# Mutating a minibinder against a HicB family antitoxin

The target is a type II toxin-antitoxin system HicB family antitoxin from unclassified Spirochaetota, possibly just one domain of it: MLPIVDYGSIAIVVPHVTAVGSTVTEDDKPGFEVFLTGMEDPVIIGFDTEDEATEARNELIAIIAQYHYTRELGPDFDINDLMNDKDDEGINEH

The starting design is an 86-residue minibinder: QRIVEFPRKEFEKVFDKLYKKMKKLAEEDPEKYDYVNPIRINGGLRVLILSTKKGSPILLIFVRRGDKASAYLVGSENLFFFLFLQ

Folding the sequences together gives this model.
């Protein structure tokens, strides 16, 4: 499935992102810039608060990082195994 | 699996739990792993970097949005995104 992040009135197609810009404020609306293949100007994605803009920016960066730099890891690197392995705190005291 | 979703309210708890588990993994398999470095950045960004003896580091990138949080497993062969995130 093609990686796409839907921000509402615009959806960003991850393979076409060339850079994620700094957070910005335009007309008192916080957001961040997304640079895309073949476009002269970036897209600005706006949010209600600076915290929301920052968190969304960090999320997009993580998605892009994983899309481009995913490698097969051995069975020992399944996050679910790390999350679930003997996670009963206080129960297994011996 | 390369992405795990969990409640936003558990963000720091899950980060600390996985940090402890990765430290234990590195201690138990010193022929494969060196150490784990945590990175805490304002704005709800956390990273665990597991350094390896024979290769590039392995990254877990923790983010949150709305009432959810996620951990992304990123391959160990390109530190470019790590440097960019700093």
């Amino acid at each position: 499935m093609l990686p796409i992040v839907d921000y509402g009135s615009i959806a960003i197609v991850v393979p076409h992102v060339t850079a994620v810009g700094s957070t910005v404020t335009e007309d008192d609306k916080p957001g961040f810039e997304v640079f895309l293949t073949g476009m002269e100007d970036p897209v600005i994605i706006g949010f209600d608060t600076e915290d929301e803009a920052t968190e969304a920016r960090n999320e997009l960066i993580a998605i892009i990082a994983q899309y481009h730099y995913t490698r097969e890891l051995g069975p020992d690197f399944d996050i679910n195994d790390l999350m679930n392995d003997k996670d009963d705190e206080g129960i297994n005291e011996h | 699996q390369r992405i795990v979703e969990f409640p936003r309210k558990e963000f720091e708890k899950v980060f600390d739990k996985l940090y402890k588990k990765m430290k234990k993994l590195a201690e138990e398999d010193p022929e494969k792993y060196d150490y784990v470095n945590p990175i805490r950045i304002n704005g709800g960004l956390r990273v665990l970097i597991l350094s390896t003896k024979k290769g590039s580091p392995i990254l877990l990138i923790f983010v949150r949005r709305g009432d959810k949080a996620s951990a992304y497993l990123v391959g160990s062969e390109n530190l470019f995104f790590f440097l960019f995130l700093q």

The site on the target follows a helix from T54 to Q66, continues through a loop carrying Y69, R71, D76 and F77, and reaches the hydrophobic I79, L82 and M83. From here on, residues belong to the binder unless marked as the target's. All structures and binding effects here are computed, not measured. Each design is made from the running best, and its mutations carry forward only if predicted binding improves.

## 1. Q1→H, K21→L, L45→S, R65→I

Q1 hydrogen-bonds to target D78 and I79, and K21 to the target backbone. L45 rests on target N58, and R65 forms a salt bridge with target E59. With all four mutated, how does this design compare with the starting one?

It binds far worse, the prediction says, and no reliable pose emerges. Lost polar contacts may contribute, but no single mutation can be blamed.

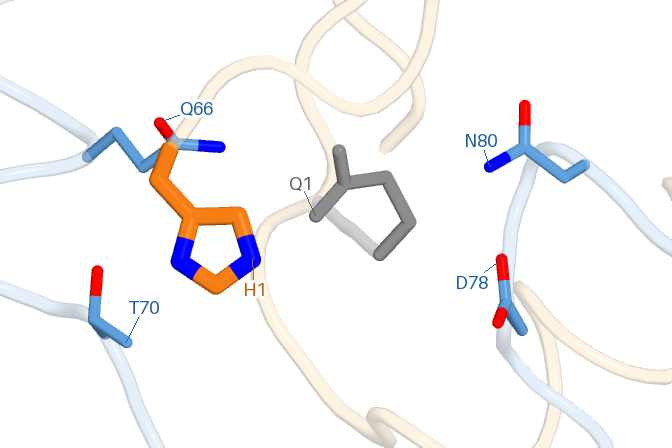
Q1→H laid onto the earlier pose near target Q66, T70, D78 and N80, with the old side chain gray, the new one orange and target residues blue. Each close-up shows one of several predicted models, with close polar atoms joined by dashes; the description keeps to bonds found in a majority of the models.

## 2. R2→K, L18→F, K21→R, F81→I

R2 contacts target Q66 and T70, L18 and K21 share target L82, and F81 has no steady partner. Is binding predicted to drop?

Yes, and the binder cannot be placed with confidence. The cause is unclear, since each mutation keeps its residue's charge or hydrophobic character.

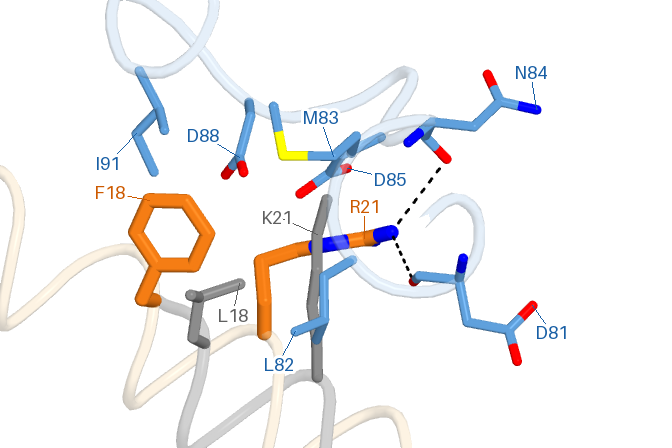
K21→R and L18→F near target D81, L82, M83 and D85.

## 3. R64→Q, L73→F, F84→L, L85→Y

R64 pairs with target E55, L73 lies against target F77 and I79, and F84 touches target I61. L85 makes no lasting contact. What is the verdict?

Detrimental, as modelled. F73 keeps its partners, but the salt bridge and the contact with target I61 disappear, and the pose shifts. Any of these changes could matter.

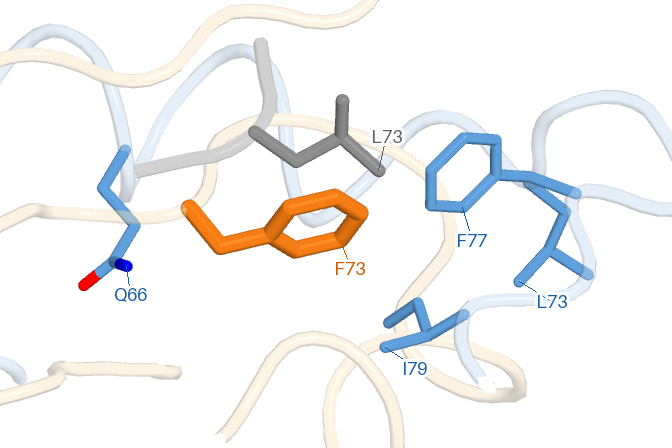
L73→F beside target Q66, L73, F77 and I79.

## 4. S56→G

S56 sits in a loop with no steady hold on the target. Does glycine help or harm?

It helps predicted binding, and this design becomes the running best. G56 has no steady contact either, but Y33 gains a hydrogen bond to target D76, while Q1 and L60 lose contacts. Glycine's flexibility may let the loop settle more comfortably.

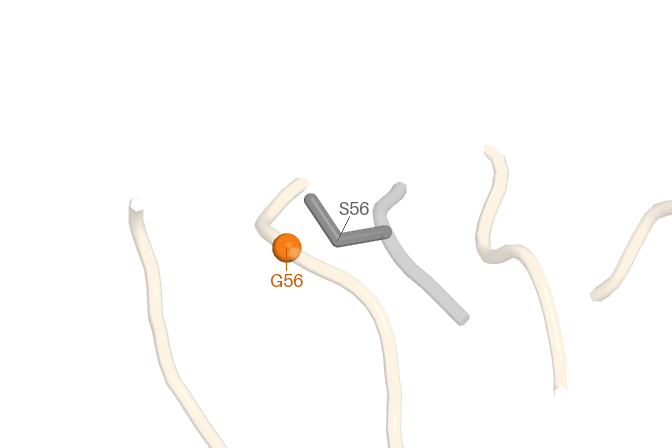
S56→G, with no target residue close enough to draw.

## 5. R2→E, R65→H, L73→Q, G75→W

R2 and L73 make backbone hydrogen bonds to target Q66, and R65 pairs with target E59. G75 bonds backbone to backbone with target Y69 and R71. Would these mutations impair recognition?

Yes, severely in the prediction, leaving no dependable pose. Tryptophan may crowd the backbone pairing, though the charge changes and polar Q73 are also suspects.

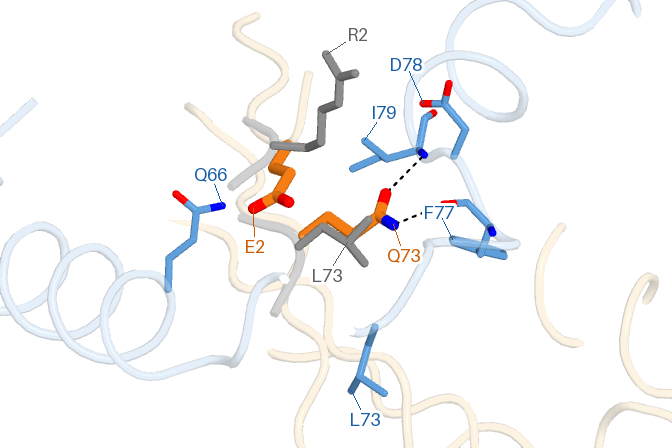
L73→Q and R2→E near target Q66, L73, F77 and I79.

## 6. L45→Y, L73→H

Both leucines sit on strands, L45 against target N58 and L73 against target L73, F77 and I79. Would skipping this design mean missing a better binder?

No, computed binding falls sharply and the pose is uncertain. Histidine probably suits that hydrophobic patch poorly, but its effect is not isolated.

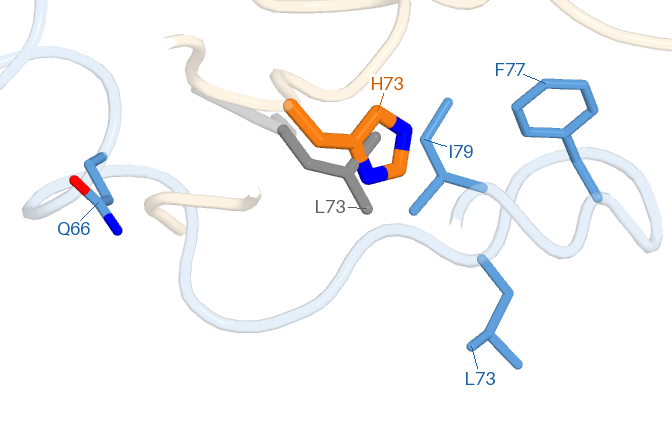
L73→H beside target Q66, L73, F77 and I79.

## 7. K21→E, N42→K, I58→M, G75→H

K21 and G75 bond to the target backbone, N42 grazes target R57 and N58, and I58 meets target L73 and F77. Is this better or worse than the running best?

Predicted binding is much worse, with no trustworthy pose. Among several possible causes, glutamate cannot donate lysine's hydrogen bonds and brings negative charge to an acidic stretch.

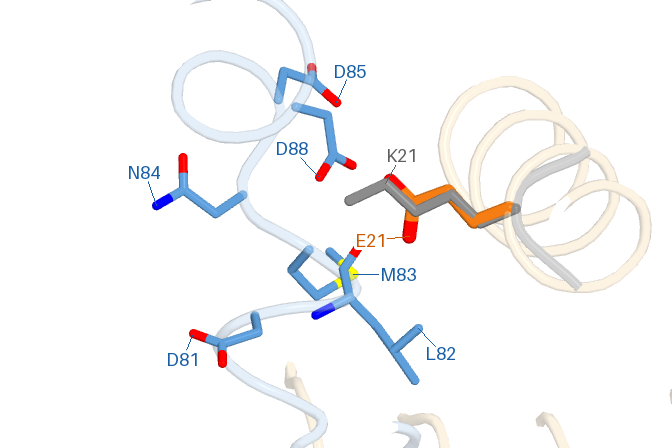
K21→E laid onto the earlier pose near target D81, L82, N84 and D85.

## 8. Y33→F, L50→Y, R64→N, L79→V

Y33 bonds to target D76 and, like L50, touches target F77. R64 brushes target E55, and L79 has no steady partner. Should we expect binding to drop?

Yes, a steep drop is predicted. No convincing pose remains to explain it.

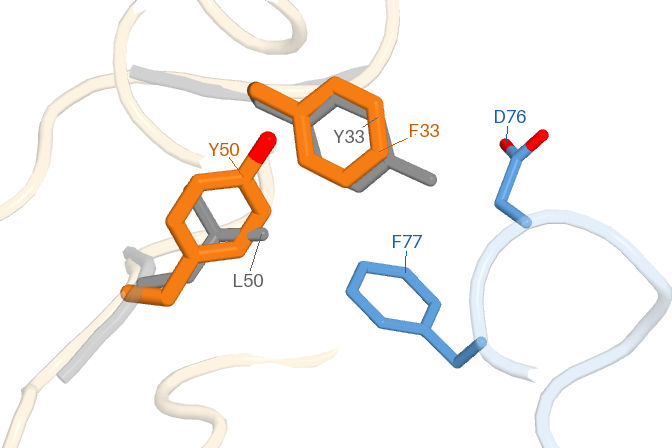
Y33→F and L50→Y laid onto the earlier pose beside target D76 and F77.

## 9. R2→N

R2, near the binder's N-terminus, makes a backbone hydrogen bond to target Q66. What is the verdict on asparagine?

It is predicted to be detrimental. The bond survives and I58 gains contact with target R71, so the contacts do not explain the loss.

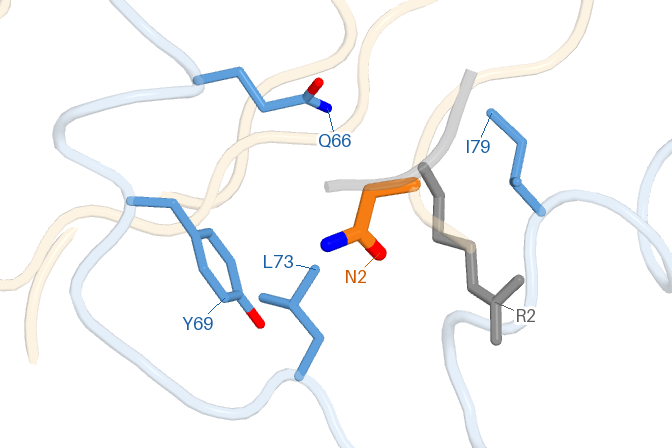
R2→N near target Q66, Y69, L73 and I79.

## 10. I3→T, F81→V

I3 skims target Q66 and I79, while F81 leans on target A65 and Y69. Does this pair help or harm?

Neither, really, in the computation, and it is not kept. T3 hydrogen-bonds to target Q66, V81 loses its contacts, and F82 picks up target A65. Gains and losses may cancel.

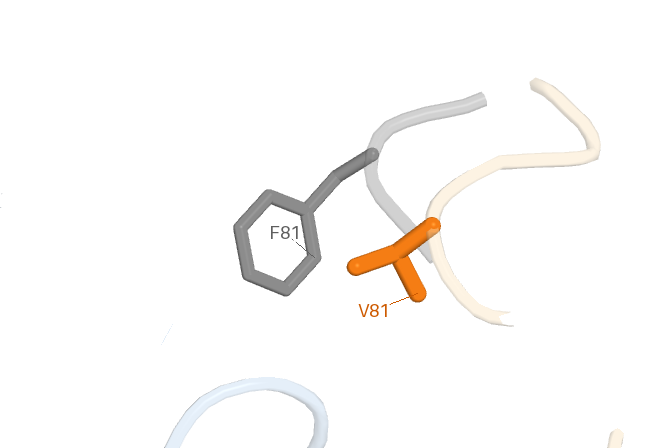
F81→V, with the old binder laid onto the new pose and no target residue close enough to draw.

## 11. I58→L

I58, on the fourth strand, presses against target L73 and F77. Would leucine impair recognition?

No, modelled recognition stays steady, and the running best stands. L58 touches target R71 instead, Y33 loses its contacts, and L60 gains target I79. The interface seems able to absorb this change in shape.

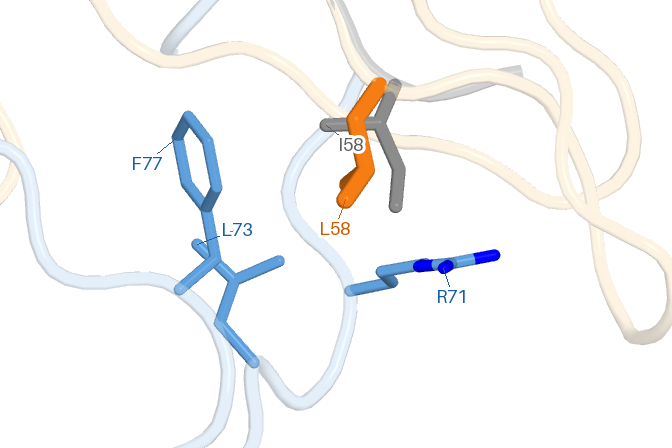
I58→L beside target R71, L73 and F77.

## 12. L50→K

L50 reaches from the third strand to target F77. Would passing over lysine cost us a better binder?

No, predicted binding declines. Both K50 and L25 lose touch with target F77, and K32 loses its salt bridge to target D76. A charged side chain is probably a poor cover for this hydrophobic ring.

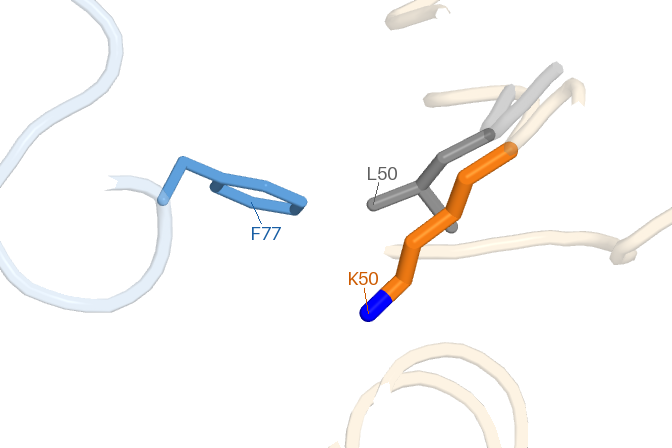
L50→K beside target F77.

## 13. L73→Y

L73, on the fifth strand, nestles among target L73, F77 and I79. Does tyrosine bind better or worse?

Worse, by prediction. Y73 keeps the backbone bond to target Q66 but loses target I79, and Y33's hydrogen bond goes too. Leucine's size and nonpolar character likely both matter, consistent with the poorer designs containing F, Q or H here.

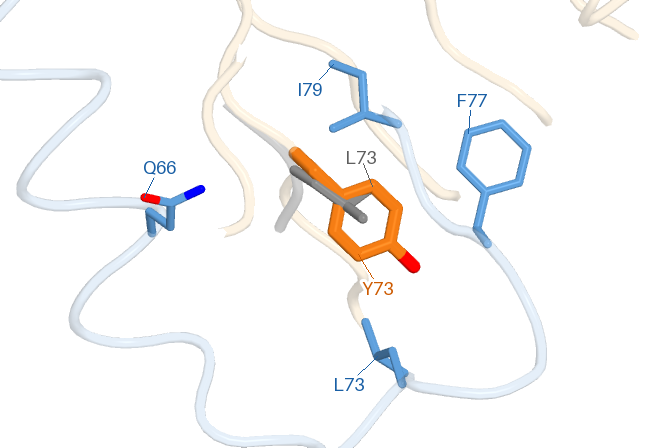
L73→Y among target Q66, L73, F77 and I79.

## 14. Y33→F

The loop residue Y33 hydrogen-bonds to target D76 and touches target F77. Is binding predicted to drop without its hydroxyl?

No, it is predicted to stay level, and Y33 is retained. F33 loses both contacts while R64 gains a salt bridge to target E55, so tyrosine's contribution appears dispensable or replaceable.

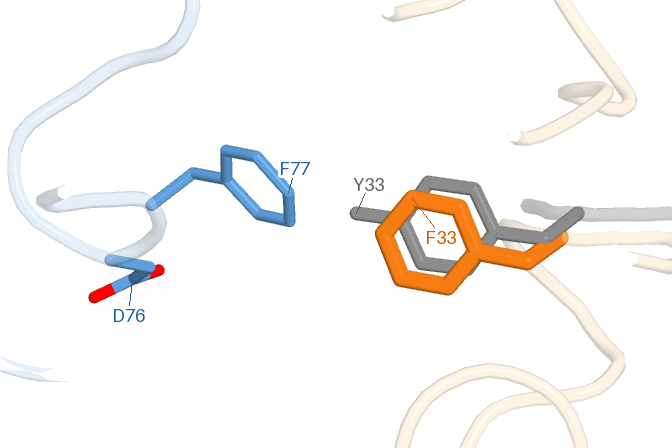
Y33→F near target D76 and F77.

## 15. L25→W, K32→Y, Y72→Q, N78→Y

L25 touches target D76 and F77, K32 pairs with target D76, and Y72 covers target A62, I63 and Q66. N78 has no regular partner. What is the verdict?

Strongly detrimental in the prediction, with no settled pose. Removing the ring that covers the target helix is one plausible cause among four.

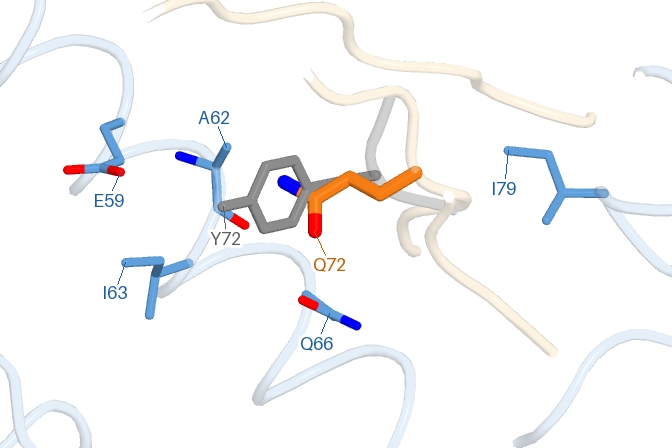
Y72→Q near target E59, A62, I63 and Q66.

## 16. Q1→N, F6→Y, K17→R, S76→A

Q1 now lacks a steady contact, F6 grazes target M83, K17 engages target M83 and D85, and S76 touches target Y69. Do these mutations help or harm?

They help computed binding, and all four enter the running best. N1 brushes target I79, Y6 settles against target M83, R17 keeps lysine's contacts, and A76 and P57 gain backbone bonds to target R71. The added packing and bonds may explain the gain, but no mutation can claim it alone.

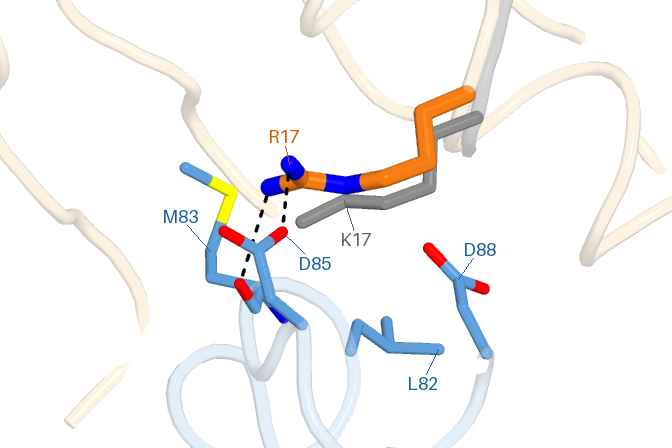
K17→R near target L82, M83, D85 and D88.

## 17. K21→R

K21, on the binder's helix, bonds to the backbone of target L82 and N84. Would arginine impair recognition?

No, predicted recognition holds steady, and K21 stays. R21 bonds to the backbone of target D81 and L82 and adds a salt bridge to target D85. Either positive donor seems adequate.

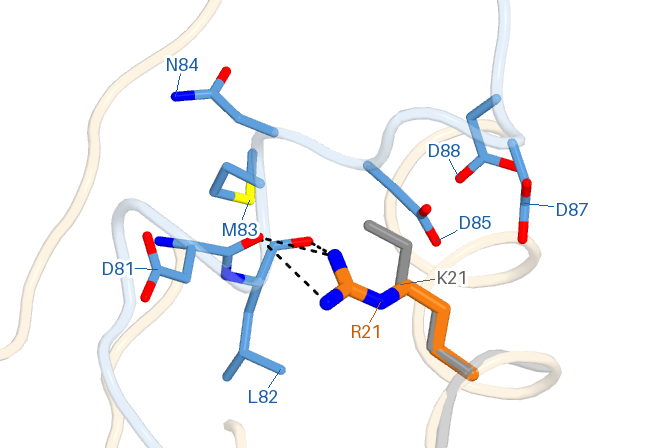
K21→R near target D81, L82, N84 and D85.

## 18. V4→L

V4, on the first strand, sits against target I79 and M83. Would leaving out this design mean missing a better binder?

No, modelled binding falls steeply. L4 keeps only target M83, Y6 loses that residue, and R2 loses target R71 and L73. The longer side chain may push its neighbors out of position.

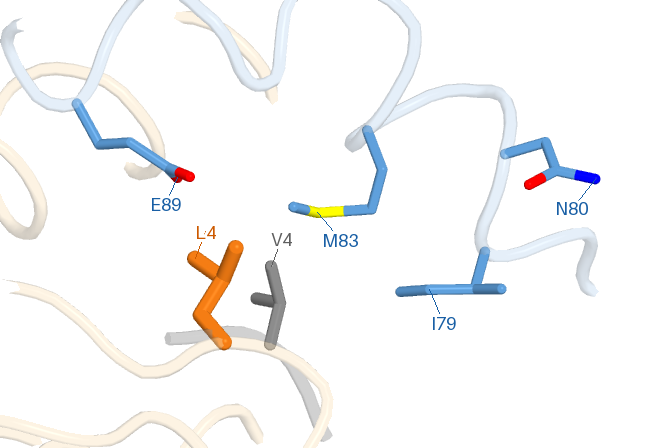
V4→L near target I79, N80 and M83.

## 19. R17→K, A71→I

R17 bonds to the backbone of target M83 and pairs with target D85, while A71 just reaches target I79. Does this design bind the target better or worse than the running best?

Better, the prediction says, and both mutations are kept. K17 holds the backbone bond without the salt bridge, I71 lightly touches target L82 and M83, and L60 gains target L82. L73 loses target F77 and I79, so hydrophobic repacking may be at work, although neither mutation is tested alone.

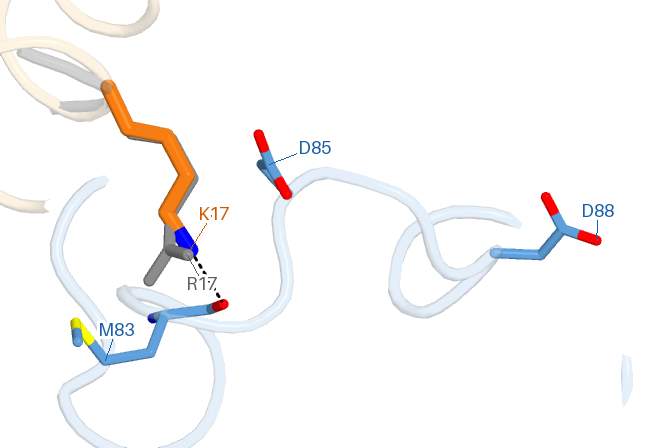
R17→K near target M83, D85 and D88.

## What this target wants from a binder

The overall best is design 19: NRIVEYPRKEFEKVFDKLYKKMKKLAEEDPEKYDYVNPIRINGGLRVLILSTKKGGPILLIFVRRGDKASIYLVGAENLFFFLFLQ

It carries Q1→N, F6→Y, S56→G, A71→I and S76→A. It is predicted to bind far better than the start, with a confidently modelled interface.

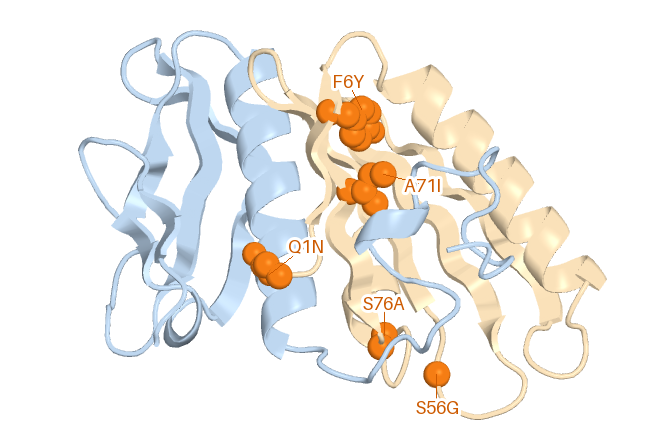
The final complex, with the target pale blue, the binder pale orange and side chains that differ from the start as orange spheres.

The predictions favor closely fitted hydrophobic side chains. V4 and Y6 meet target M83, while M22, L25, L50, I58 and L60 surround target F77. L73 lies against target L73 and L82, and Y72 and V74 cover the target helix.

Around that core, they favor small residues at 56, 75 and 76 beside the target loop, where both glycines make backbone bonds to target R71. The favored design also keeps R2, positive donors at 17 and 21, and arginines facing target E55 and E59.

Modelled binding tolerates Y33→F, I58→L and K21→R individually. The clearest things the predictions say to avoid are lengthening V4 to leucine, putting lysine at 50, replacing L73 with tyrosine and shortening R2 to asparagine. Bulky residues at 75 also look risky, though they appear only alongside other mutations.